A minibinder for a resolvase/invertase-type recombinase domain

A leucine on a helix of the target lies at the centre of this site, with other hydrophobic residues beside it and charged ones around the rim. The target is a resolvase/invertase-type recombinase catalytic domain-containing protein, and its partner is a helical minibinder of 66 residues. All structures here are computed, and every verdict on binding comes from a prediction of the interface, not a measurement.

Target sequence: MENNIVNVYGYIRVSTEGQVKQGYSLAEQRAEIEKYCSSKSYNLIEIFKDEGISGAKANEDEMSIERDGLLDMLTTLKENKIQYIVVLSTNRLWRSELVKVLLHRELKKNNVDIKAINRPNYSVYTQNPSSN

Starting binder: SDAEIMRGMSPRGKFVFRLLLLMLDDAEGRRLVARMVAEMRDPEERRRLQHVLLLADREIRRRAAQ

Modelled complex:
């Protein structure tokens, strides 16, 4: 690569009120993304976040929260010449095929890929139906 | 206005609605989503999302007419 800056966003999410008992807190997810981006010399422009809604039941992670942070992130992809969305795992972004299809199309339209820390070889551009 | 249209939608419905509006210029993508919804096995979720698709299509057409 020439002297090109790699602009990235991060995305973090916790589901409902019980979410921090078993997994990474928002602060831990943020720290992992910052460390990953530093190690790759990525220019981390912003980390977007979504949190669980108080009182909501956590039986489907992607559907137990309002996803305003994700929508804000998607709205600004072109303006900041984003190359990657960095997440701990793709289950931060989707849990259903419907949402996966929607996100893949929007990311492809903007020439953006996903970097999943738990799956270093994941790519929107090489996925087949059996990959999650 | 979008909030008024989304009143009463489930969280999945609201999310799908908002993403369909981001696909404003991608009619092929929106038709693919409609097909996936039509093939869903859960009839209650299918019906609710089909209503979301209708509302999104109406809003997209409204914006195109401005």
């Amino acid at each position: 690569m020439e002297n090109n800056i790699v602009n990235v966003y991060g995305y973090i999410r916790v589901s409902t009120e019980g979410q921090v008992k078993q997994g990474y807190s928002l602060a831990e997810q943020r720290a992992e993304i910052e460390k990953y981006c530093s190690s790759k010399s990525y220019n981390l422009i912003e980390i977007f976040k979504d949190e669980g809604i108080s009182g909501a039941k956590a039986n489907e992670d992607e559907m137990s929260i309002e996803r305003d942070g994700l929508l804000d992130m998607l709205t600004t992809l072109k303006e900041n010449k984003i190359q990657y969305i960095v997440v701990l795992s793709t289950n931060r972004l989707w849990r259903s095929e419907l949402v996966k299809v929607l996100l893949h199309r929007e990311l492809k339209k903007n020439n953006v890929d996903i970097k999943a820390i738990n799956r270093p070889n994941y790519s929107v551009y090489t996925q087949n139906p059996s990959s999650n | 206005s979008d909030a008024e249209i989304m009143r009463g939608m489930s969280p999945r419905g609201k999310f799908v609605f908002r993403l369909l509006l981001l696909m404003l210029d991608d009619a092929e993508g929106r038709r693919l989503v409609a097909r996936m919804v039509a093939e869903m096995r859960d009839p209650e979720e299918r019906r609710r999302l089909q209503h979301v698709l209708l509302l999104a299509d109406r809003e997209i057409r409204r914006r195109a007419a401005q």

That central leucine is the target's Leu102, initially covered by the binder's Leu19, Met23 and Val33. Each round makes swaps in the incumbent, the best binder so far, and they are carried forward only if the prediction improves.

1. With glutamate in place of Leu32, predicted binding is about the same. The leucine, in the binder's third helix, only grazes target Val101, whereas glutamate forms a salt bridge with target Arg105. The charges are complementary, but the pairing brings no evident advantage here.

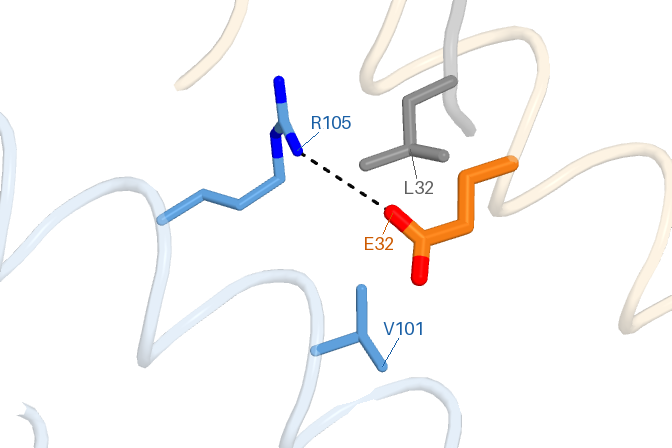
Glutamate in place of Leu32 near target Val101 and Arg105, with the old side chain gray, the new one orange and target residues blue. Dashes in these pictures mark polar contacts in a single prediction; the text counts only contacts that most of the models share.

2. Asparagine in place of Asp26 is predicted to lower affinity sharply. The aspartate, in the loop between the second and third helices, forms a salt bridge with target Arg105, and the variant cannot be placed reliably on the target. Since asparagine is similar in size but neutral, the charge is probably what matters.

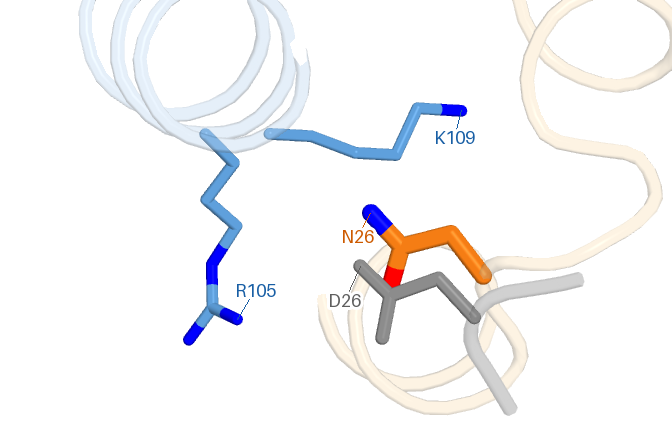
Asparagine in place of Asp26, with target Arg105 and Lys109.

3. A binder with lysine in place of Leu19, serine in place of Asp25 and arginine in place of Met36 falls far below the incumbent in predicted binding. No dependable complex emerges. Leu19, in the second helix, had rested on target Leu71 and Leu102, and Met36, in the third, on target Glu97 and Val101, while the loop's Asp25 had no lasting partner. Positive charges may be poorly tolerated on this largely hydrophobic surface, though no single swap can be blamed.

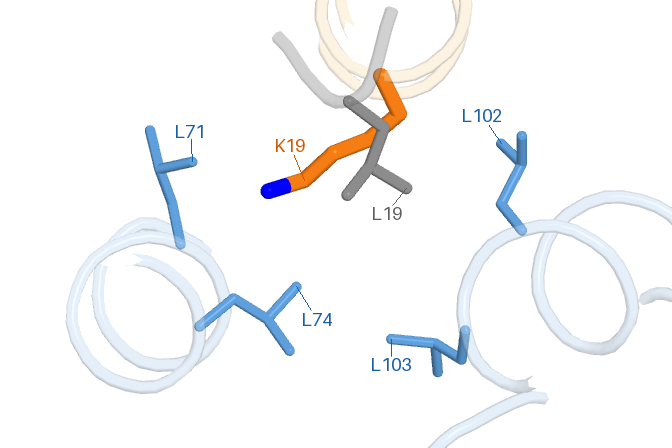
Lysine in place of Leu19, with target Leu71, Leu74, Leu102 and Leu103.

4. Isoleucine in place of Val33 seems neutral for predicted binding. Either side chain reaches from the third helix to target Leu102, and the extra carbon finds no new partner.

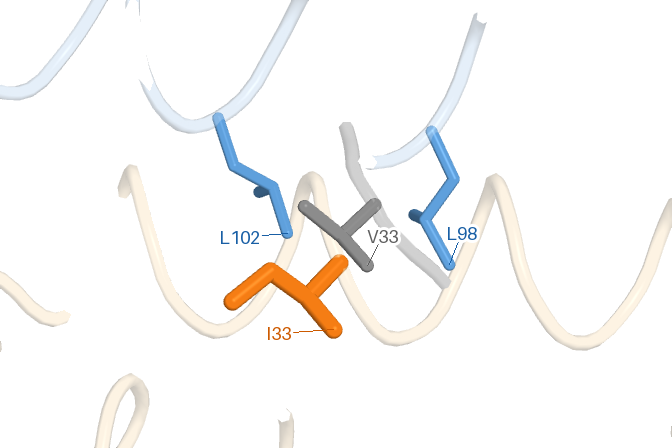
Isoleucine in place of Val33, with target Leu98 and Leu102.

5. Between the incumbent and a variant with phenylalanine in place of Met9, glutamate in place of Arg12 and glutamine in place of Met23, the better predicted binder is the variant. In the loop, Gln23 keeps methionine's contact with target Leu102 and adds a hydrogen bond to target Lys109. Position 12 still lies against target Met63, and position 9 remains unengaged. Elsewhere, the third helix gains contacts with target Leu98, Leu102 and Arg105, while some others lapse. Credit cannot be apportioned, and all three swaps are carried forward.

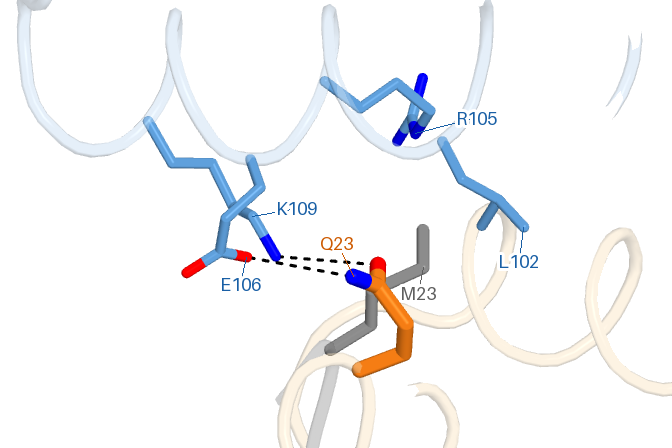
Glutamine in place of Met23, with target Leu102, Arg105, Glu106 and Lys109.

6. With alanine in place of Leu24, glutamate in place of Leu32 and isoleucine in place of Val33, predicted binding is stronger. The binder settles into a different pose. Glu32 gives up target Leu102 and pairs with target Arg105, while Ile33 spreads across target Leu98, Val101 and Leu102. Loop position 24 has no persistent contact before or after. The swaps at 32 and 33 were each neutral earlier, so the gain may reflect their combination, the alanine or the altered background. This variant becomes the incumbent.

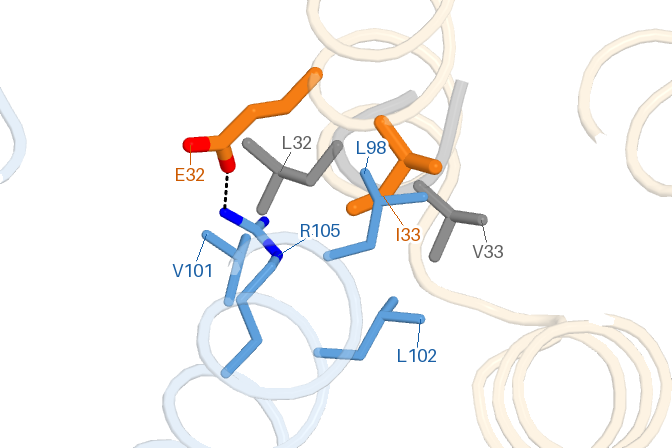
Glutamate in place of Leu32 and isoleucine in place of Val33, with target Leu98, Val101, Leu102 and Arg105, and the old binder overlaid on the new pose.

7. Methionine in place of Gln23, proline in place of Ala24 and leucine in place of Glu32 are together predicted to lower affinity greatly. Gln23's hydrogen bond, by now made to the backbone of target Leu102, disappears, as do the salt bridges from Glu32 to target Arg105 and from Asp25 to target Lys109. Proline does not engage the target, but its restricted backbone may distort the loop.

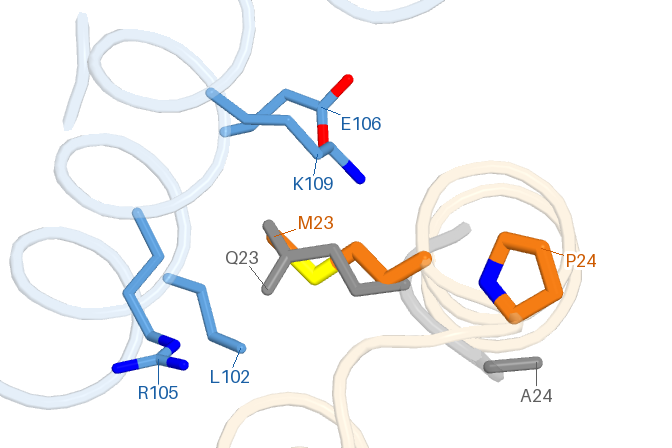
Methionine in place of Gln23 and proline in place of Ala24, with target Leu102, Arg105, Glu106 and Lys109.

8. The binder carrying tryptophan in place of Leu19 is predicted to underperform the incumbent by a wide margin. Leucine fits among target Leu71, Leu102 and Leu103; the indole leaves the first of these and extends to target Leu74 and Glu106. The binder's Leu22 loses those same two partners, and its Val16 loses target Leu102. The large ring appears to crowd out its neighbours.

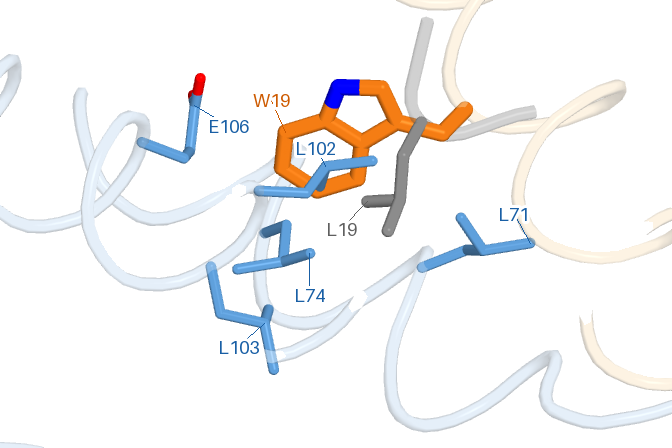
Tryptophan in place of Leu19, with target Leu71, Leu74, Leu102, Leu103 and Glu106.

9. Leucine in place of Asp2, glutamate in place of Phe15 and aspartate in place of Glu28 seem jointly neutral for modelled binding. Position 15, in the second helix, trades hydrophobic contact with target Leu70, Leu71 and Val99 for a salt bridge to target Arg13. Position 2 stays out of the interface, and position 28 still only brushes target Arg105. Gains and losses may cancel, and the incumbent stays.

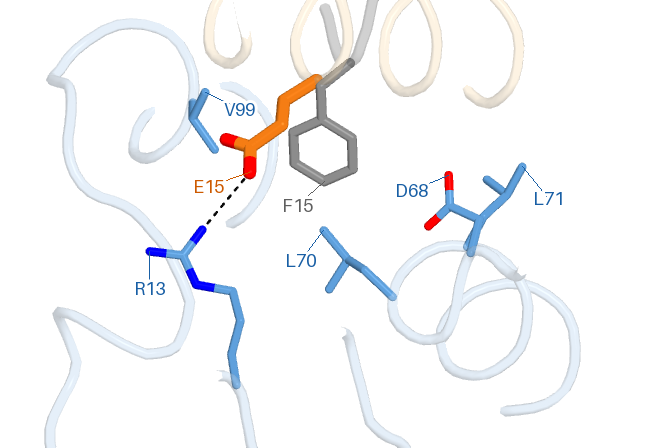
Glutamate in place of Phe15, with target Arg13, Leu70, Leu71 and Val99.

10. Between the incumbent and a variant with only glutamate in place of Phe15, the prediction favors the variant. The ring's contacts with target Leu70 and Leu71 go, but glutamate keeps target Val99 and this time forms a salt bridge with target Arg67. Along the same helix, Val16 gains target Leu98 and Leu20 gains target Leu102, suggesting that removing the ring lets the helix seat better. The contacts do not reveal why round 9 differs. Glu15 is carried forward.

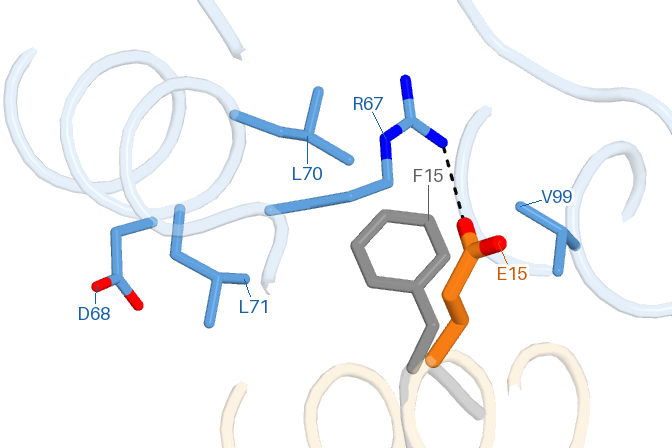
Glutamate in place of Phe15, with target Arg67, Leu70, Leu71 and Val99.

11. With arginine in place of Lys14, isoleucine in place of Leu19 and alanine in place of Met40, computed binding is essentially unchanged. Isoleucine, matching leucine in size and hydrophobicity, retains target Leu102 and Leu103. Lys14's faint contact with target Met63 and Met40's contact with target Leu98 are lost, while Gln23 gains a hydrogen bond to target Glu106. None of the swaps is kept.

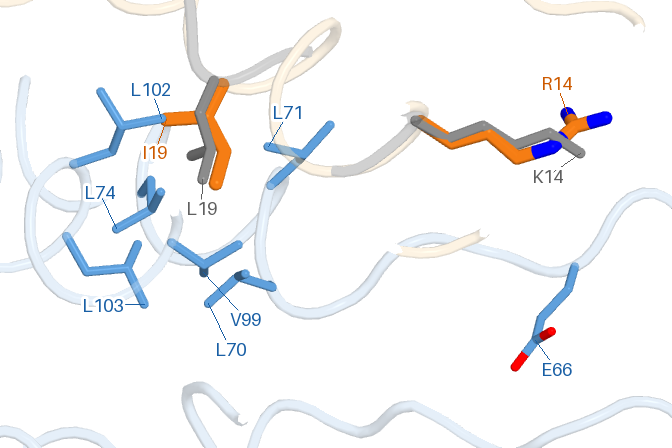
Isoleucine in place of Leu19 and arginine in place of Lys14, with target residues including Glu66, Leu102 and Leu103.

12. Aspartate in place of Glu28 is predicted to preserve affinity. Both acids merely skim target Arg105 from the third helix, so shortening the side chain probably disturbs little.

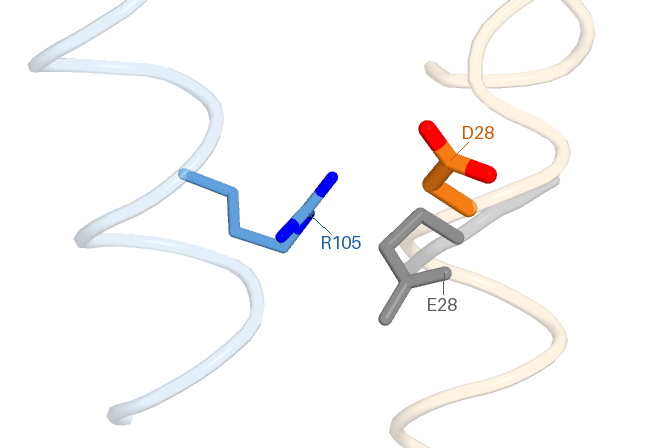
Aspartate in place of Glu28, with target Arg105.

13. A binder with tyrosine in place of Lys14, valine in place of Leu20 and tyrosine in place of Gln23 trails the incumbent badly in predicted binding. Position 14 remains marginal, but Val20 no longer reaches target Leu102. Tyr23 lies against target Leu102, Arg105 and Lys109 without glutamine's backbone hydrogen bond. The binder shifts, and its Met40 and Leu49 part from target Leu98. Added bulk at 23 and shorter reach at 20 could both contribute.

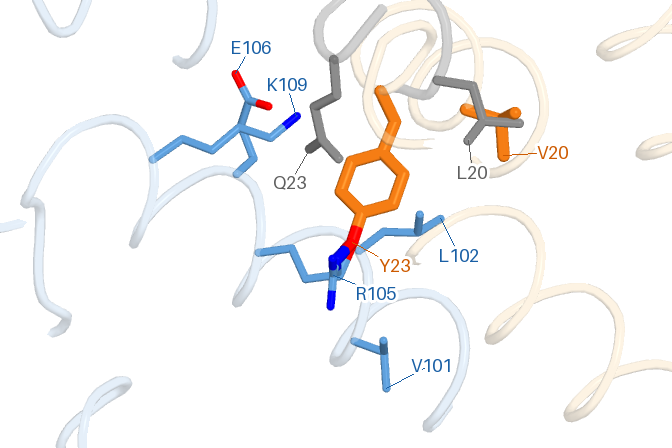
Tyrosine in place of Gln23 and valine in place of Leu20, with target Leu102, Arg105, Glu106 and Lys109.

14. Methionine in place of Phe9, methionine in place of Gln23 and valine in place of Ile33 seem to leave predicted binding level. Met23 loses the hydrogen bond but still touches target Leu102 and Glu106. Val33 retreats to target Leu102 alone, position 9 stays unengaged, and Leu19 picks up target Val99. Neither Gln23 nor Ile33 appears essential in this setting, though the incumbent stands.

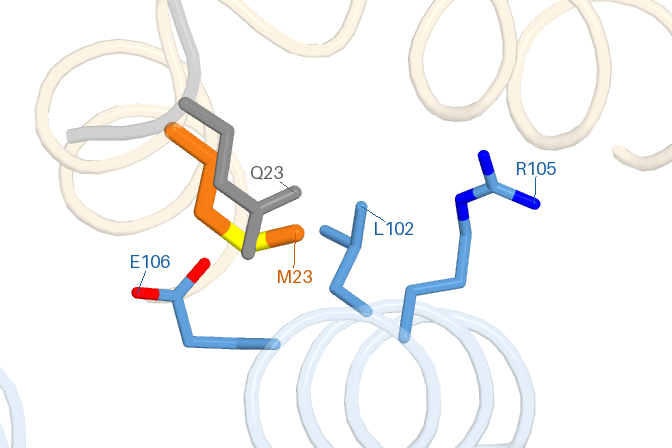
Methionine in place of Gln23, with target Leu102, Arg105 and Glu106.

15. Between the incumbent and a variant with glutamine in place of Glu12, phenylalanine in place of Arg18 and proline in place of Leu20, the incumbent is by far the better predicted binder. The variant finds no trustworthy placement. Glu12 had hydrogen-bonded to target Ser96, Arg18 had paired with target Glu66 and Asp68, and Leu20 had covered target Leu102. Proline may break the second helix, and phenylalanine cannot form salt bridges, but these effects are not separated.

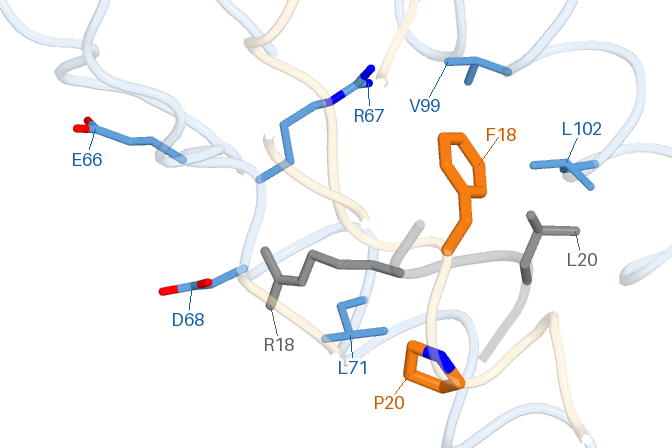
Phenylalanine in place of Arg18 and proline in place of Leu20, with target Glu66, Asp68, Leu71 and Leu102.

16. With serine in place of Pro11, leucine in place of Glu32 and glutamate in place of Leu54, expected binding is much the same. Leu32 keeps target Val101 but forfeits the salt bridge to target Arg105. Ser11 gains only a glancing contact with target Arg67, and position 54, in the fourth helix, has no steady partner either way.

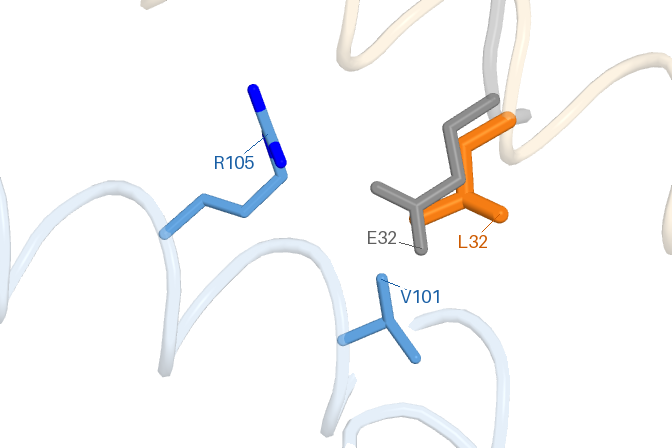
Leucine in place of Glu32, with target Val101 and Arg105.

17. Leucine in place of Glu32, taken alone, is predicted to preserve affinity. Contact with target Val101 persists, and the binder's Glu28 takes over the salt bridge to target Arg105, perhaps compensating. Together with round 14, this points to proline as the likeliest cause of the loss in round 7, although the incumbent has since changed.

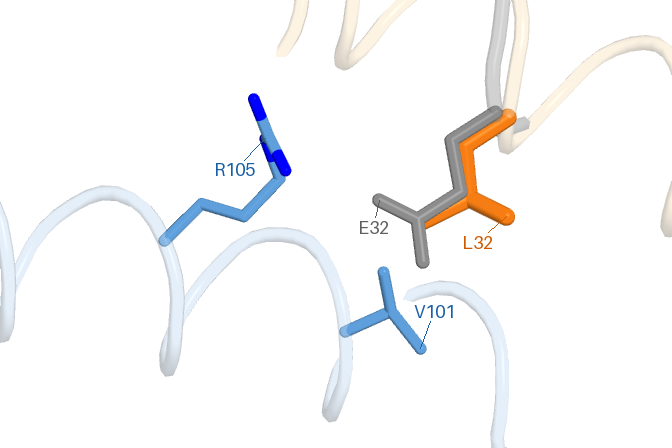
Leucine in place of Glu32, beside target Val101 and Arg105.

18. The binder carrying serine in place of Glu15 roughly matches the incumbent in predicted binding. Serine scarcely reaches target Arg67 and Val99 and makes no salt bridge. The gain in round 10 therefore probably owes more to removing phenylalanine than to adding a charge.

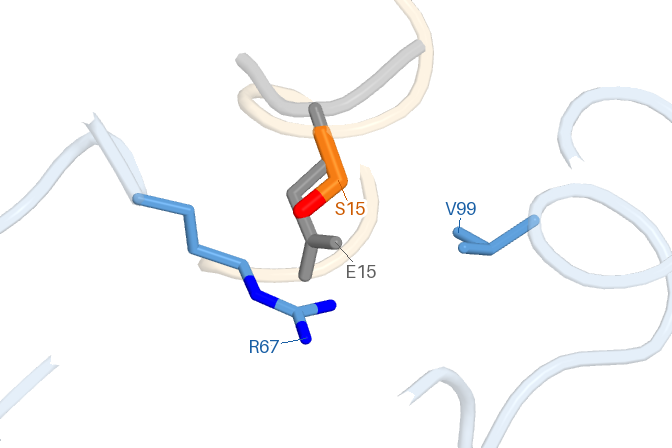
Serine in place of Glu15, with target Arg67 and Val99.

The best design overall is the incumbent from round 10, predicted to bind far better than the start. It carries Phe9, Glu12, Glu15, Gln23, Ala24, Glu32 and Ile33, and its interface is modelled with confidence.

Final binder: SDAEIMRGFSPEGKEVFRLLLLQADDAEGRREIARMVAEMRDPEERRRLQHVLLLADREIRRRAAQ

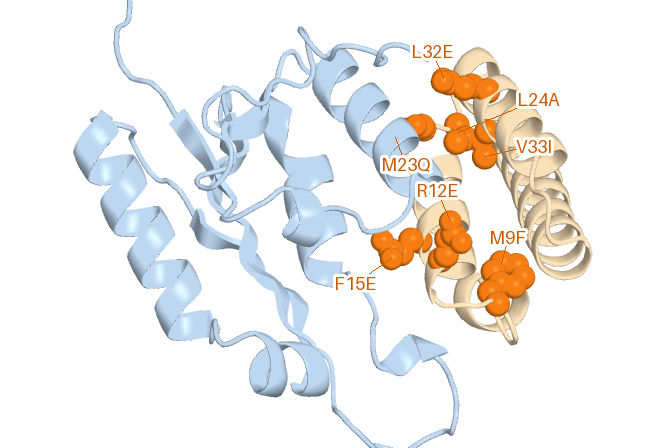
The whole final complex, with the target pale blue, the binder pale orange and side chains that differ from the start as orange spheres.

The predictions favor a binder that covers target Leu98, Val101, Leu102 and Leu103 with moderately sized hydrophobic side chains, supplied chiefly by Val16, Leu19 and Leu20 in the second helix and Ile33, Met36 and Val37 in the third. Leucine or isoleucine serves at 19, and isoleucine or valine at 33.

At the rim, they most clearly favor a negative charge at binder position 26, facing target Arg105. Asp25 pairs with target Lys109, Arg18 with target Glu66 and Asp68, and Glu12 hydrogen-bonds to target Ser96, though none is tested alone. Binder position 15 does better with glutamate or serine than with phenylalanine, 23 accepts glutamine or methionine, and 32 accepts glutamate or leucine.

The predictions argue against neutralizing Asp26 or putting tryptophan at 19. On the weaker evidence of grouped swaps, they also discourage positive charges at 19 and 36, aromatic rings at 18 and 23, a shorter side chain at 20, and proline at 20 or 24.